# Fitting a minibinder to the ChsH2 OB-fold domain

The exposed edge of a β-strand offers backbone groups that a partner can hydrogen-bond only if it lines up precisely. This site adds a neighbouring hydrophobic patch bordered by charges, so a binder must satisfy backbone geometry, nonpolar packing and electrostatics together. The target is a ChsH2 C-terminal OB-fold domain-containing protein from Pseudomonadota, possibly just one domain of it. All structures and binding changes here are computational predictions, not observations.

Target sequence: MKIIKRTDSHIRDTPGGMVLVATQAGGQPAQFPPIEFVHHDQPIEEIELGPTGSLYSFTVVHPGKDKPAYALAMVDFEPGVRAFGRLLFDGSPPAIESRVRVVPFALPDGTPDYAFQEQ

Starting 72-residue minibinder: MEIEYDPERGQLIIYFPPDEDGEYMDTHFKDNGKPPELVLNRANLRALIRIMERDGGDESLVEQLKAALAQF

Here is the predicted structure of the unmutated complex.
């Protein structure tokens, strides 16, 4: 039985906005990030998350002296999938259970990625 | 801050005791009368480590998280 690496993206632009892409395999719950390694003959379903979700929790990281704090969120999407990522806001953090939007947020090297932003 | 690995669920759980909140990280969720916790699967934990290495984080905490990742 051969295991292969998937190369599909975890983010996608749609007419309604940016979404995350979860995967579901073999009767298991859908997961995000998408499945990276699968058996070669296993069917995988893609499931779009967003473009908005509900803020389950956020974590503020305090790096220490001379570095700014930054935030991370756990966001719930309607298909029952929870995703983890950077949380962006101005001033006060968004309320728990408020809606947040998936937005582009490139890595330092310019590779496309995502964050969650208060709506 | 206390870290627990749950191998049956493939999860790492970070607990934030009130006296230690705000020193390295603090987590906010719906108030249910329990201390806040951050629950990470393997991919979440890997992402957290990478973010902390790039954007900053306590070096000792990052080392603990890397050791926990190795147990997944």
């Amino acid at each position: 039985m051969k295991i292969i690496k998937r190369t599909d993206s975890h983010i996608r632009d749609t007419p309604g906005g940016m979404v995350l892409v979860a995967t579901q395999a073999g009767g298991q719950p859908a997961q995000f990030p998408p499945i990276e390694f699968v058996h070669h003959d296993q069917p995988i379903e893609e499931i779009e998350l967003g473009p908005t979700g509900s803020l389950y929790s956020f974590t503020v990281v305090h790096p220490g002296k001379d570095k700014p704090a930054y935030a991370l969120a756990m966001v719930d999407f309607e298909p029952g999938v929870r995703a983890f990522g950077r949380l962006l806001f101005d001033g006060s953090p968004p309320a728990i259970e408020s809606r947040v939007r998936v937005v582009p947020f490139a890595l330092p090297d310019g590779t496309p990625d995502y964050a969650f932003q208060e709506q | 801050m206390e870290i627990e690995y749950d191998p049956e669920r493939g999860q790492l759980i970070i607990y934030f005791p009130p006296d230690e909140d705000g020193e390295y990280m603090d987590t906010h969720f719906k108030d249910n009368g329990k201390p806040p916790e951050l629950v990470l699967n393997r991919a979440n934990l890997r992402a957290l480590i990478r973010i902390m290495e790039r954007d900053g984080g306590d070096e000792s905490l990052v080392e603990q998280l890397k050791a926990a990742l190795a147990q997944f």

The binder's third strand pairs with the target strand running from Phe58 to His62, while its fourth strand and helix cover target Met74, Phe84 and Tyr70. Each design adds mutations to the reference, the best binder so far, and is compared with it. Mutations come in groups, so explanations are inferences.

## The paired strand and the helix

The first design combines p.Asp26Glu, p.Thr27Val and p.Ala47Ile. In the binder's strand, Asp26 hydrogen-bonds to target Val60 and His62, and Thr27 to target Thr59; in its helix, Ala47 rests on target Phe84. Predicted affinity decreases sharply, and no reliable binding arrangement emerges. Losing the threonine hydroxyl or crowding Phe84 could be responsible.

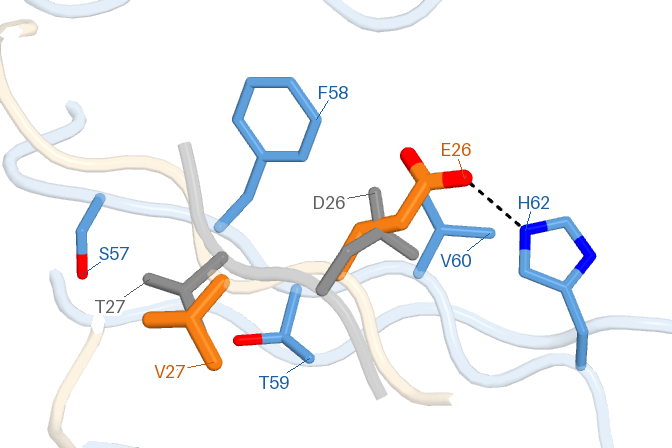
Mutations p.Asp26Glu and p.Thr27Val near target Thr59, Val60 and His62, with old side chains gray, new ones orange and target residues blue. Throughout, dashed lines are the polar contacts of just the one model drawn; the text goes by what most predictions agree on, which may be fewer bonds.

Next, p.Asp26Val accompanies p.Leu48Ala and p.Arg54Leu, which replace helix residues lying against target Phe84 and Pro108, respectively. This is a much poorer predicted binder. Val26 keeps the backbone bond to Val60 but cannot hydrogen-bond to the His62 side chain. Ala48 offers Phe84 less surface, and Leu54 only grazes the target, so losses probably accumulate.

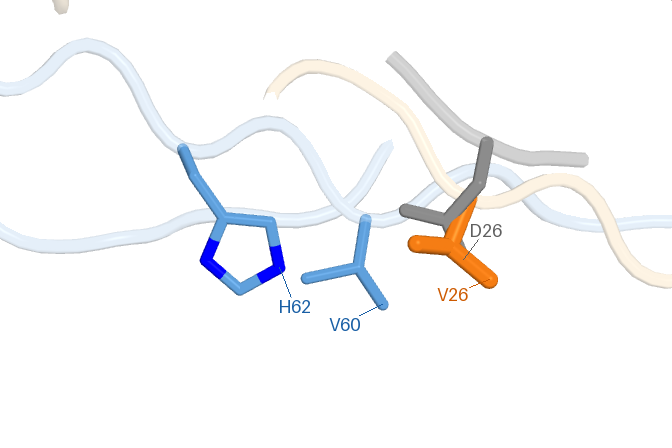
Mutation p.Asp26Val beside target Val60 and His62.

Another design joins p.Asp26Leu to p.Leu38Phe and p.Asp55Glu. Binder Leu38 touches target Met74, while Asp55 lies on target Tyr70 and forms a salt bridge with target Arg86. The set is expected to reduce affinity greatly. Glu55 preserves those contacts and Phe38 reaches more widely, but Leu26 disengages and binder Tyr24 loses its backbone bond to target His62. The extra packing apparently cannot offset weakened strand pairing.

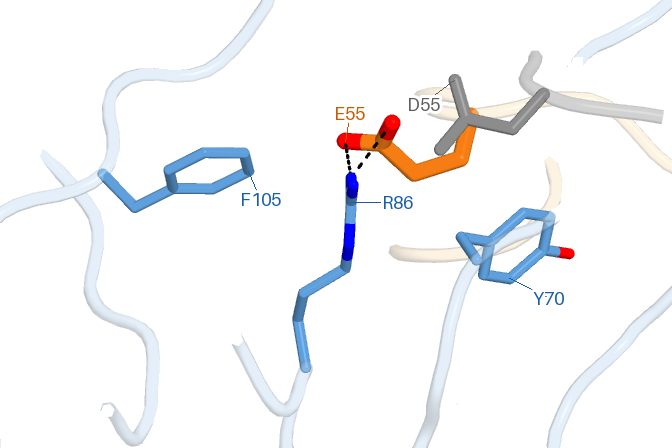
Mutation p.Asp55Glu with target Tyr70, Arg86 and Phe105.

Now p.Asp55Glu comes with two loop mutations, p.Glu23Gln and p.Lys30Glu. Binder Glu23 brushes target His62, and Lys30 forms a salt bridge with target Glu97. Predicted affinity increases, and this design becomes the reference. The binder shifts along the strand: Glu30 now bonds to target Val60 and His62, and His28 takes over backbone pairing with His62. Glu55 still holds Arg86, while Gln23 makes no lasting contact. Reversing the charge facing Glu97 may encourage this new register.

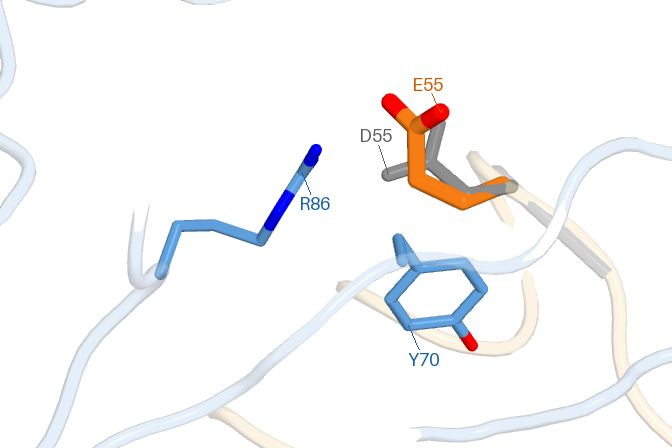
Mutation p.Asp55Glu against target Tyr70 and Arg86.

## The strand register and its loops

The next mutations are p.Asp26Glu, p.Met52Leu and p.Gly57Ala. All three old residues merely skim the target: Asp26 along His62 to Lys65, Met52 at Tyr70 and Gly57 at Pro63. Predicted affinity is essentially unchanged, so the reference stays. Glu26 pairs with target Val60 and Tyr24 with target His62, restoring the original register. One set of backbone bonds seems simply to replace another.

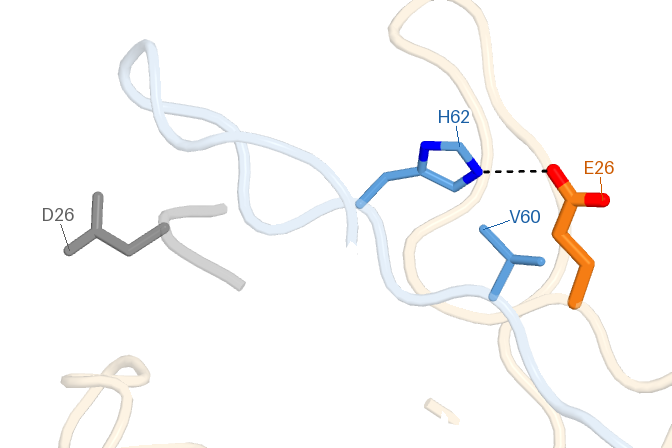
Mutation p.Asp26Glu near target Val60 and His62, with the old binder laid onto the new pose.

In the design with p.Asp21Asn, p.Met25Ile and p.Glu30Pro, only Glu30 among the old residues steadily engages the target, at Val60 and His62. The result is a far poorer predicted binder. The binder slides again, placing Pro30 against target Tyr56 and Ile96, while Asn21 and Ile25 stay detached. Proline lacks both a backbone NH and a carboxylate, so it probably cannot sustain Glu30's bonds.

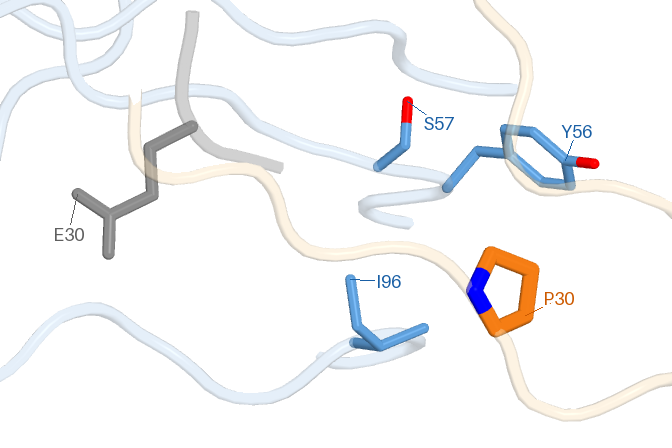
Mutation p.Glu30Pro near target Tyr56, Ser57 and Ile96, with the old binder laid onto the new pose.

Mutations p.Phe29Leu, p.Leu38Gly and p.Glu55Leu alter three contact points. Binder Phe29 covers target Thr59 and Val61, Leu38 covers Met74 and Phe84, and Glu55 meets Tyr70 and Arg86. Predicted affinity falls steeply, and the binder has no dependable placement. Glycine removes a hydrophobic side chain and leucine cannot pair with Arg86; either loss could matter.

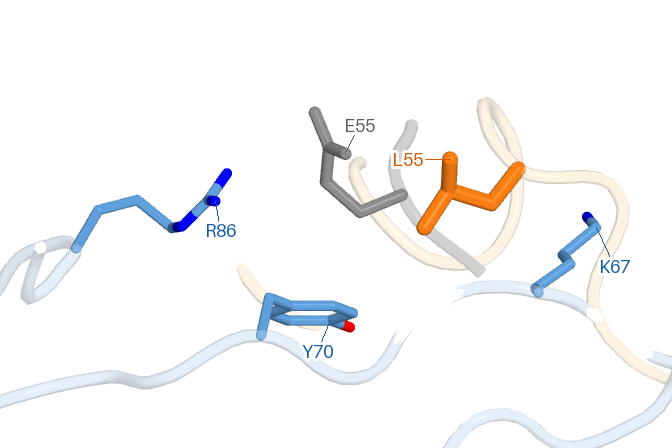
Mutation p.Glu55Leu near target Lys67, Tyr70 and Arg86, with the variant laid onto the earlier design's pose.

Then p.Asp26Glu is combined with p.Phe29Ser and p.Arg54Gln. Binder Asp26 is marginal here, Phe29 sits on target Thr59 and Val61, and Arg54 leans on target Pro108. These mutations are expected to enhance affinity greatly and are carried into a new reference. The original register returns, pairing Glu26 with target Val60 and Tyr24 with target His62. Ser29 makes little contact, while Gln54 hydrogen-bonds to target Arg86 and lies against Leu107 and Pro108. Replacing a positive charge near Arg86 with a hydrogen-bond acceptor plausibly helps, though no mutation can be credited alone.

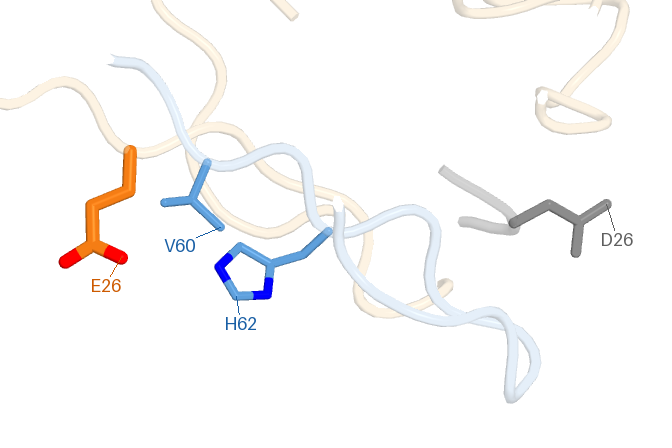
Mutation p.Asp26Glu by target Val60 and His62, with the old binder laid onto the new pose.

## The strand's side chains

The following design carries p.His28Asn, p.Glu30Pro and p.Asn44Gln. Binder His28 pairs with and rests on target Phe58, Glu30 sits near the like-charged target Glu97, and Asn44 touches target Met74 and Phe84. Predicted affinity decreases. Asn28 and Gln44 keep their partners, and Pro30 meets target Tyr56 and Ile96. Removing the apparent repulsion is not enough, perhaps because binder Tyr24 and Leu38 lose some packing.

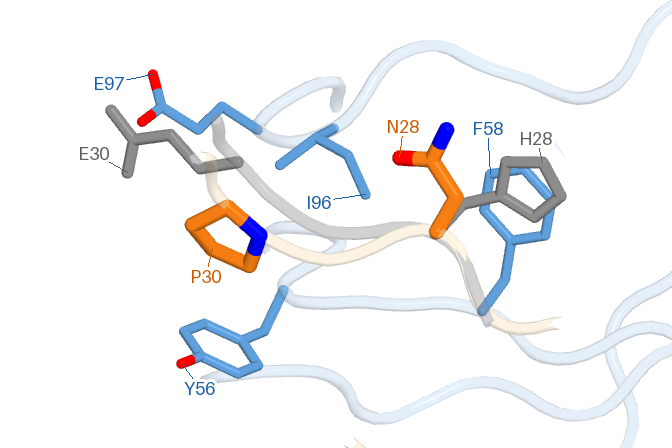
Mutations p.His28Asn and p.Glu30Pro among target Tyr56, Phe58, Ile96 and Glu97.

With p.Glu26Lys and p.His28Phe, the residues paired to target Val60 and Phe58 change, while p.Leu48Thr alters a contact with target Phe84. This design is a poorer predicted binder. Both backbone bonds survive, and Phe28 also reaches Val60. Thr48 still touches Phe84, but a smaller, more polar side chain may suit that ring less well.

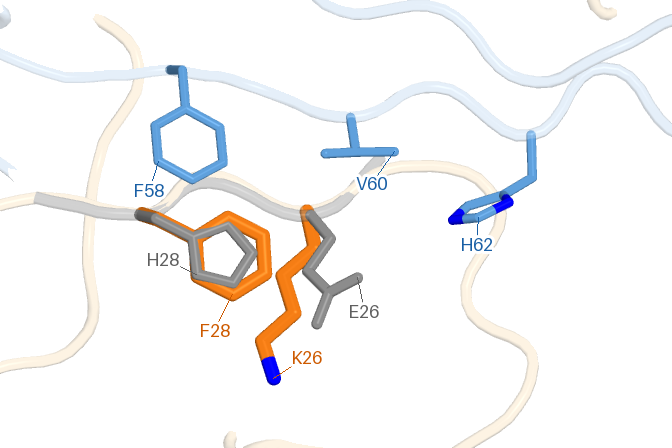
Mutations p.His28Phe and p.Glu26Lys along target Phe58, Val60 and His62.

The same strand positions receive p.Glu26Asp and p.His28Tyr, alongside p.Asn44Gln over target Met74 and Phe84. The combination is expected to reduce affinity. All three new residues retain the old contacts, although binder Gln23 leaves target Pro63 and Leu38 leaves target Thr59. The contacts give no clear explanation.

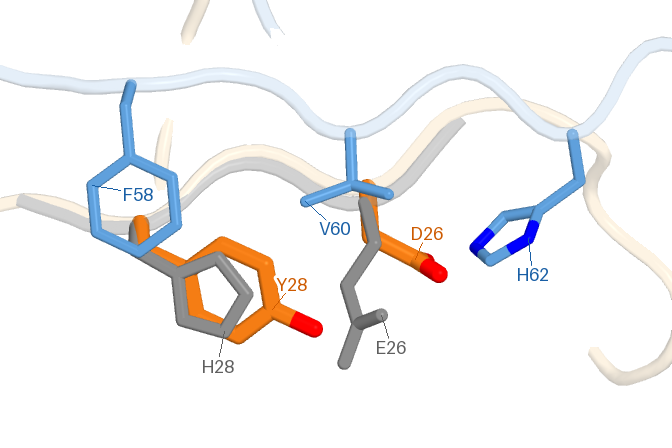
Mutations p.Glu26Asp and p.His28Tyr along target Phe58, Val60 and His62.

Mutations p.Gln23Ala, p.Tyr24Thr and p.Leu38Thr shrink side chains that touch target Pro63, His62 and Thr59, respectively. A large decrease in predicted affinity follows. Ala23 loses contact, Thr38 hardly reaches the target, and Thr24 keeps only the backbone bond, without tyrosine's packing and additional hydrogen bond. Backbone pairing evidently needs support from side chains.

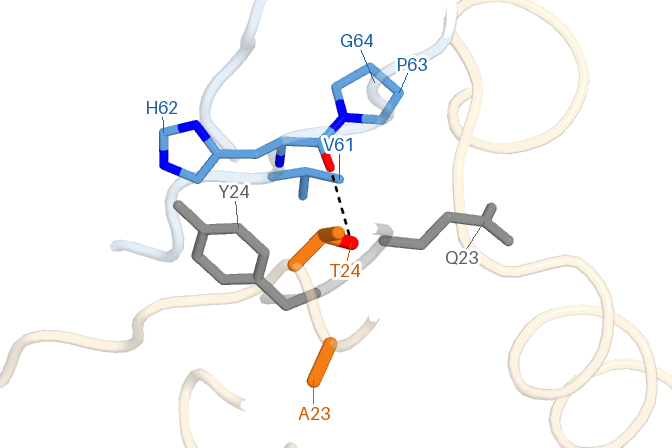
Mutations p.Tyr24Thr and p.Gln23Ala near target Val61, His62, Pro63 and Gly64.

## The hydrophobic patch and the polar rim

Here p.Ser29Thr, p.Ala43Tyr and p.Ala47Met enlarge small residues. Binder Ser29 skims target Tyr56, Ser57 and Ile96, while the alanines rest on target Pro33 and Phe84. The design is a much poorer predicted binder. Thr29 settles on Ser57, Tyr43 stays on Pro33 and Met47 adds target Tyr114, yet binder Gln54 loses its bond to target Arg86. The added bulk may displace the helix.

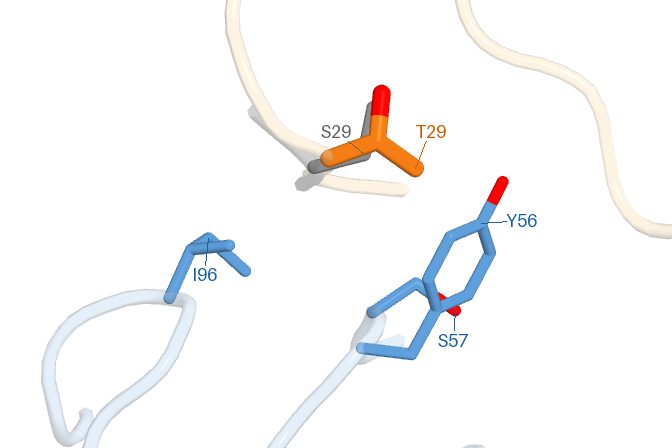
Mutation p.Ser29Thr near target Tyr56, Ser57 and Ile96.

The set p.Thr27Ser, p.Leu38Asn and p.Leu40Tyr replaces a hydrogen-bond partner of target Thr59, a leucine touching that same residue, and a leucine on target Phe84. Predicted affinity drops markedly. Ser27 and Tyr40 keep their contacts, but Asn38 has none that persists. Losing nonpolar surface at position 38 is a likely cost.

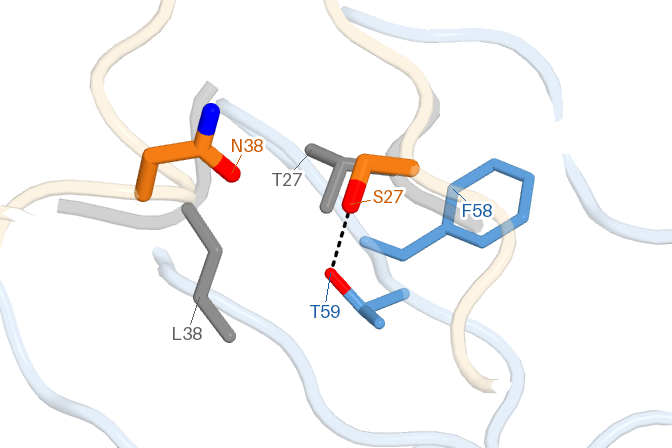
Mutations p.Thr27Ser and p.Leu38Asn beside target Phe58 and Thr59.

Three charges are removed by p.Glu26Gln, p.Arg46Leu and p.Glu55Gln. Binder Glu26 pairs with target Val60, while Arg46 and Glu55 form salt bridges with target Glu36 and Arg86. Predicted affinity holds about level, and the reference is retained. Gln26 keeps the backbone bond, Gln55 stays on target Tyr70 and hydrogen-bonds to Arg86, and Leu46 disengages. Neither salt bridge appears essential.

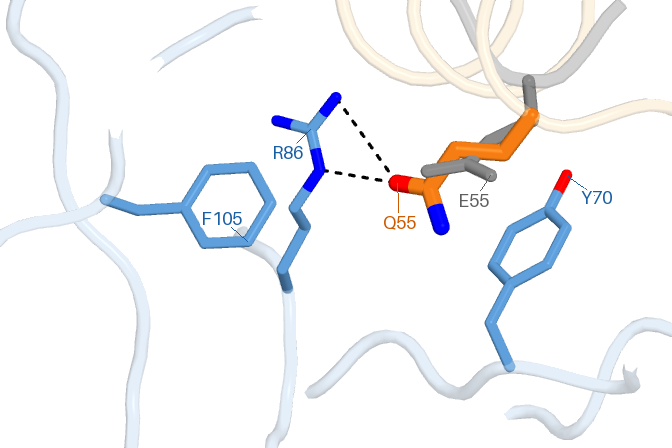
Mutation p.Glu55Gln with target Tyr70, Arg86 and Phe105.

Mutation p.Met25Ile, at a residue lying across target Thr59 and Val61, joins p.His28Asn at target Phe58 and p.Asn44Gln at target Met74 and Phe84. Together they are expected to reduce affinity substantially. Ile25 makes only glancing contact, Asn28 leaves Phe58 for target Ile96 and Glu97, and Gln44 trades Met74 for a backbone bond to target Arg82. Binder Thr27 also releases Thr59, suggesting that branched isoleucine supports the strand less well than flexible methionine.

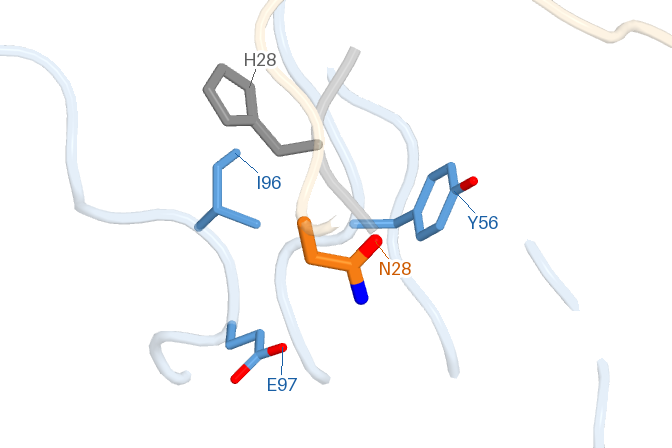
Mutation p.His28Asn near target Tyr56, Ile96 and Glu97, with the old binder laid onto the new pose.

Mutations p.Asp21Gln, p.Tyr24His and p.Arg46Lys change the residues meeting target Lys65, His62 and Glu36, respectively. Predicted affinity decreases. Gln21 and Lys46 make no steady contact, and His24 retains only backbone pairing. Since the Glu36 salt bridge seemed dispensable earlier, the losses at His62 and Lys65 are likelier causes.

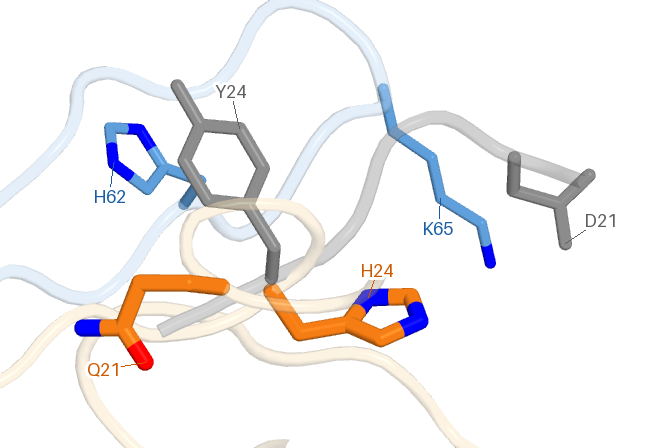
Mutations p.Tyr24His and p.Asp21Gln near target His62 and Lys65.

## The whole interface

The best design carries p.Glu23Gln, p.Asp26Glu, p.Phe29Ser, p.Lys30Glu, p.Arg54Gln and p.Asp55Glu. It is a far better predicted binder than the start, with a confidently modelled interface.

Final sequence: MEIEYDPERGQLIIYFPPDEDGQYMETHSEDNGKPPELVLNRANLRALIRIMEQEGGDESLVEQLKAALAQF

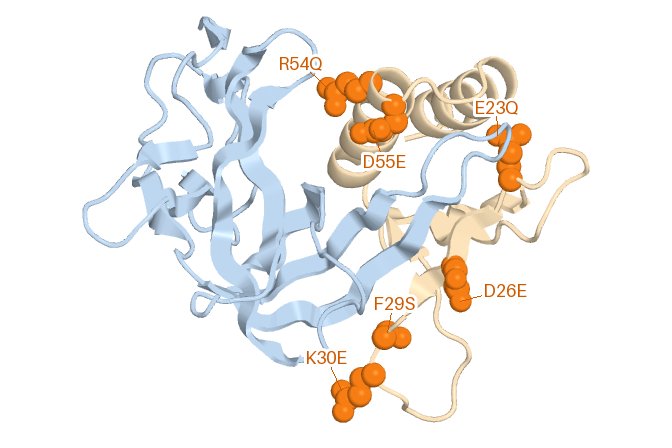
The final complex, with the target pale blue, the binder pale orange and side chains that differ from the start as orange spheres.

The predictions favor a strand paired through binder positions 24, 26 and 28 to target His62, Val60 and Phe58. It is best supported by Tyr24, Met25, Thr27 and His28, with glutamate or glutamine at 26 and a small serine at 29.

Over the hydrophobic patch, they favor leucines at binder positions 38, 40 and 48, compact Ala43, Asn44 and Ala47, and Ile51 against target Tyr70, Leu72 and Arg86. Near Arg86, polar acceptors fit: glutamine at 54 and glutamate or glutamine at 55. The charge at 46 appears optional.

Although no mutation was tested alone, the predictions argue against replacing Leu38, shrinking Tyr24 or Leu48, enlarging Ala47, or placing isoleucine at 25, valine or leucine at 26, or proline at 30.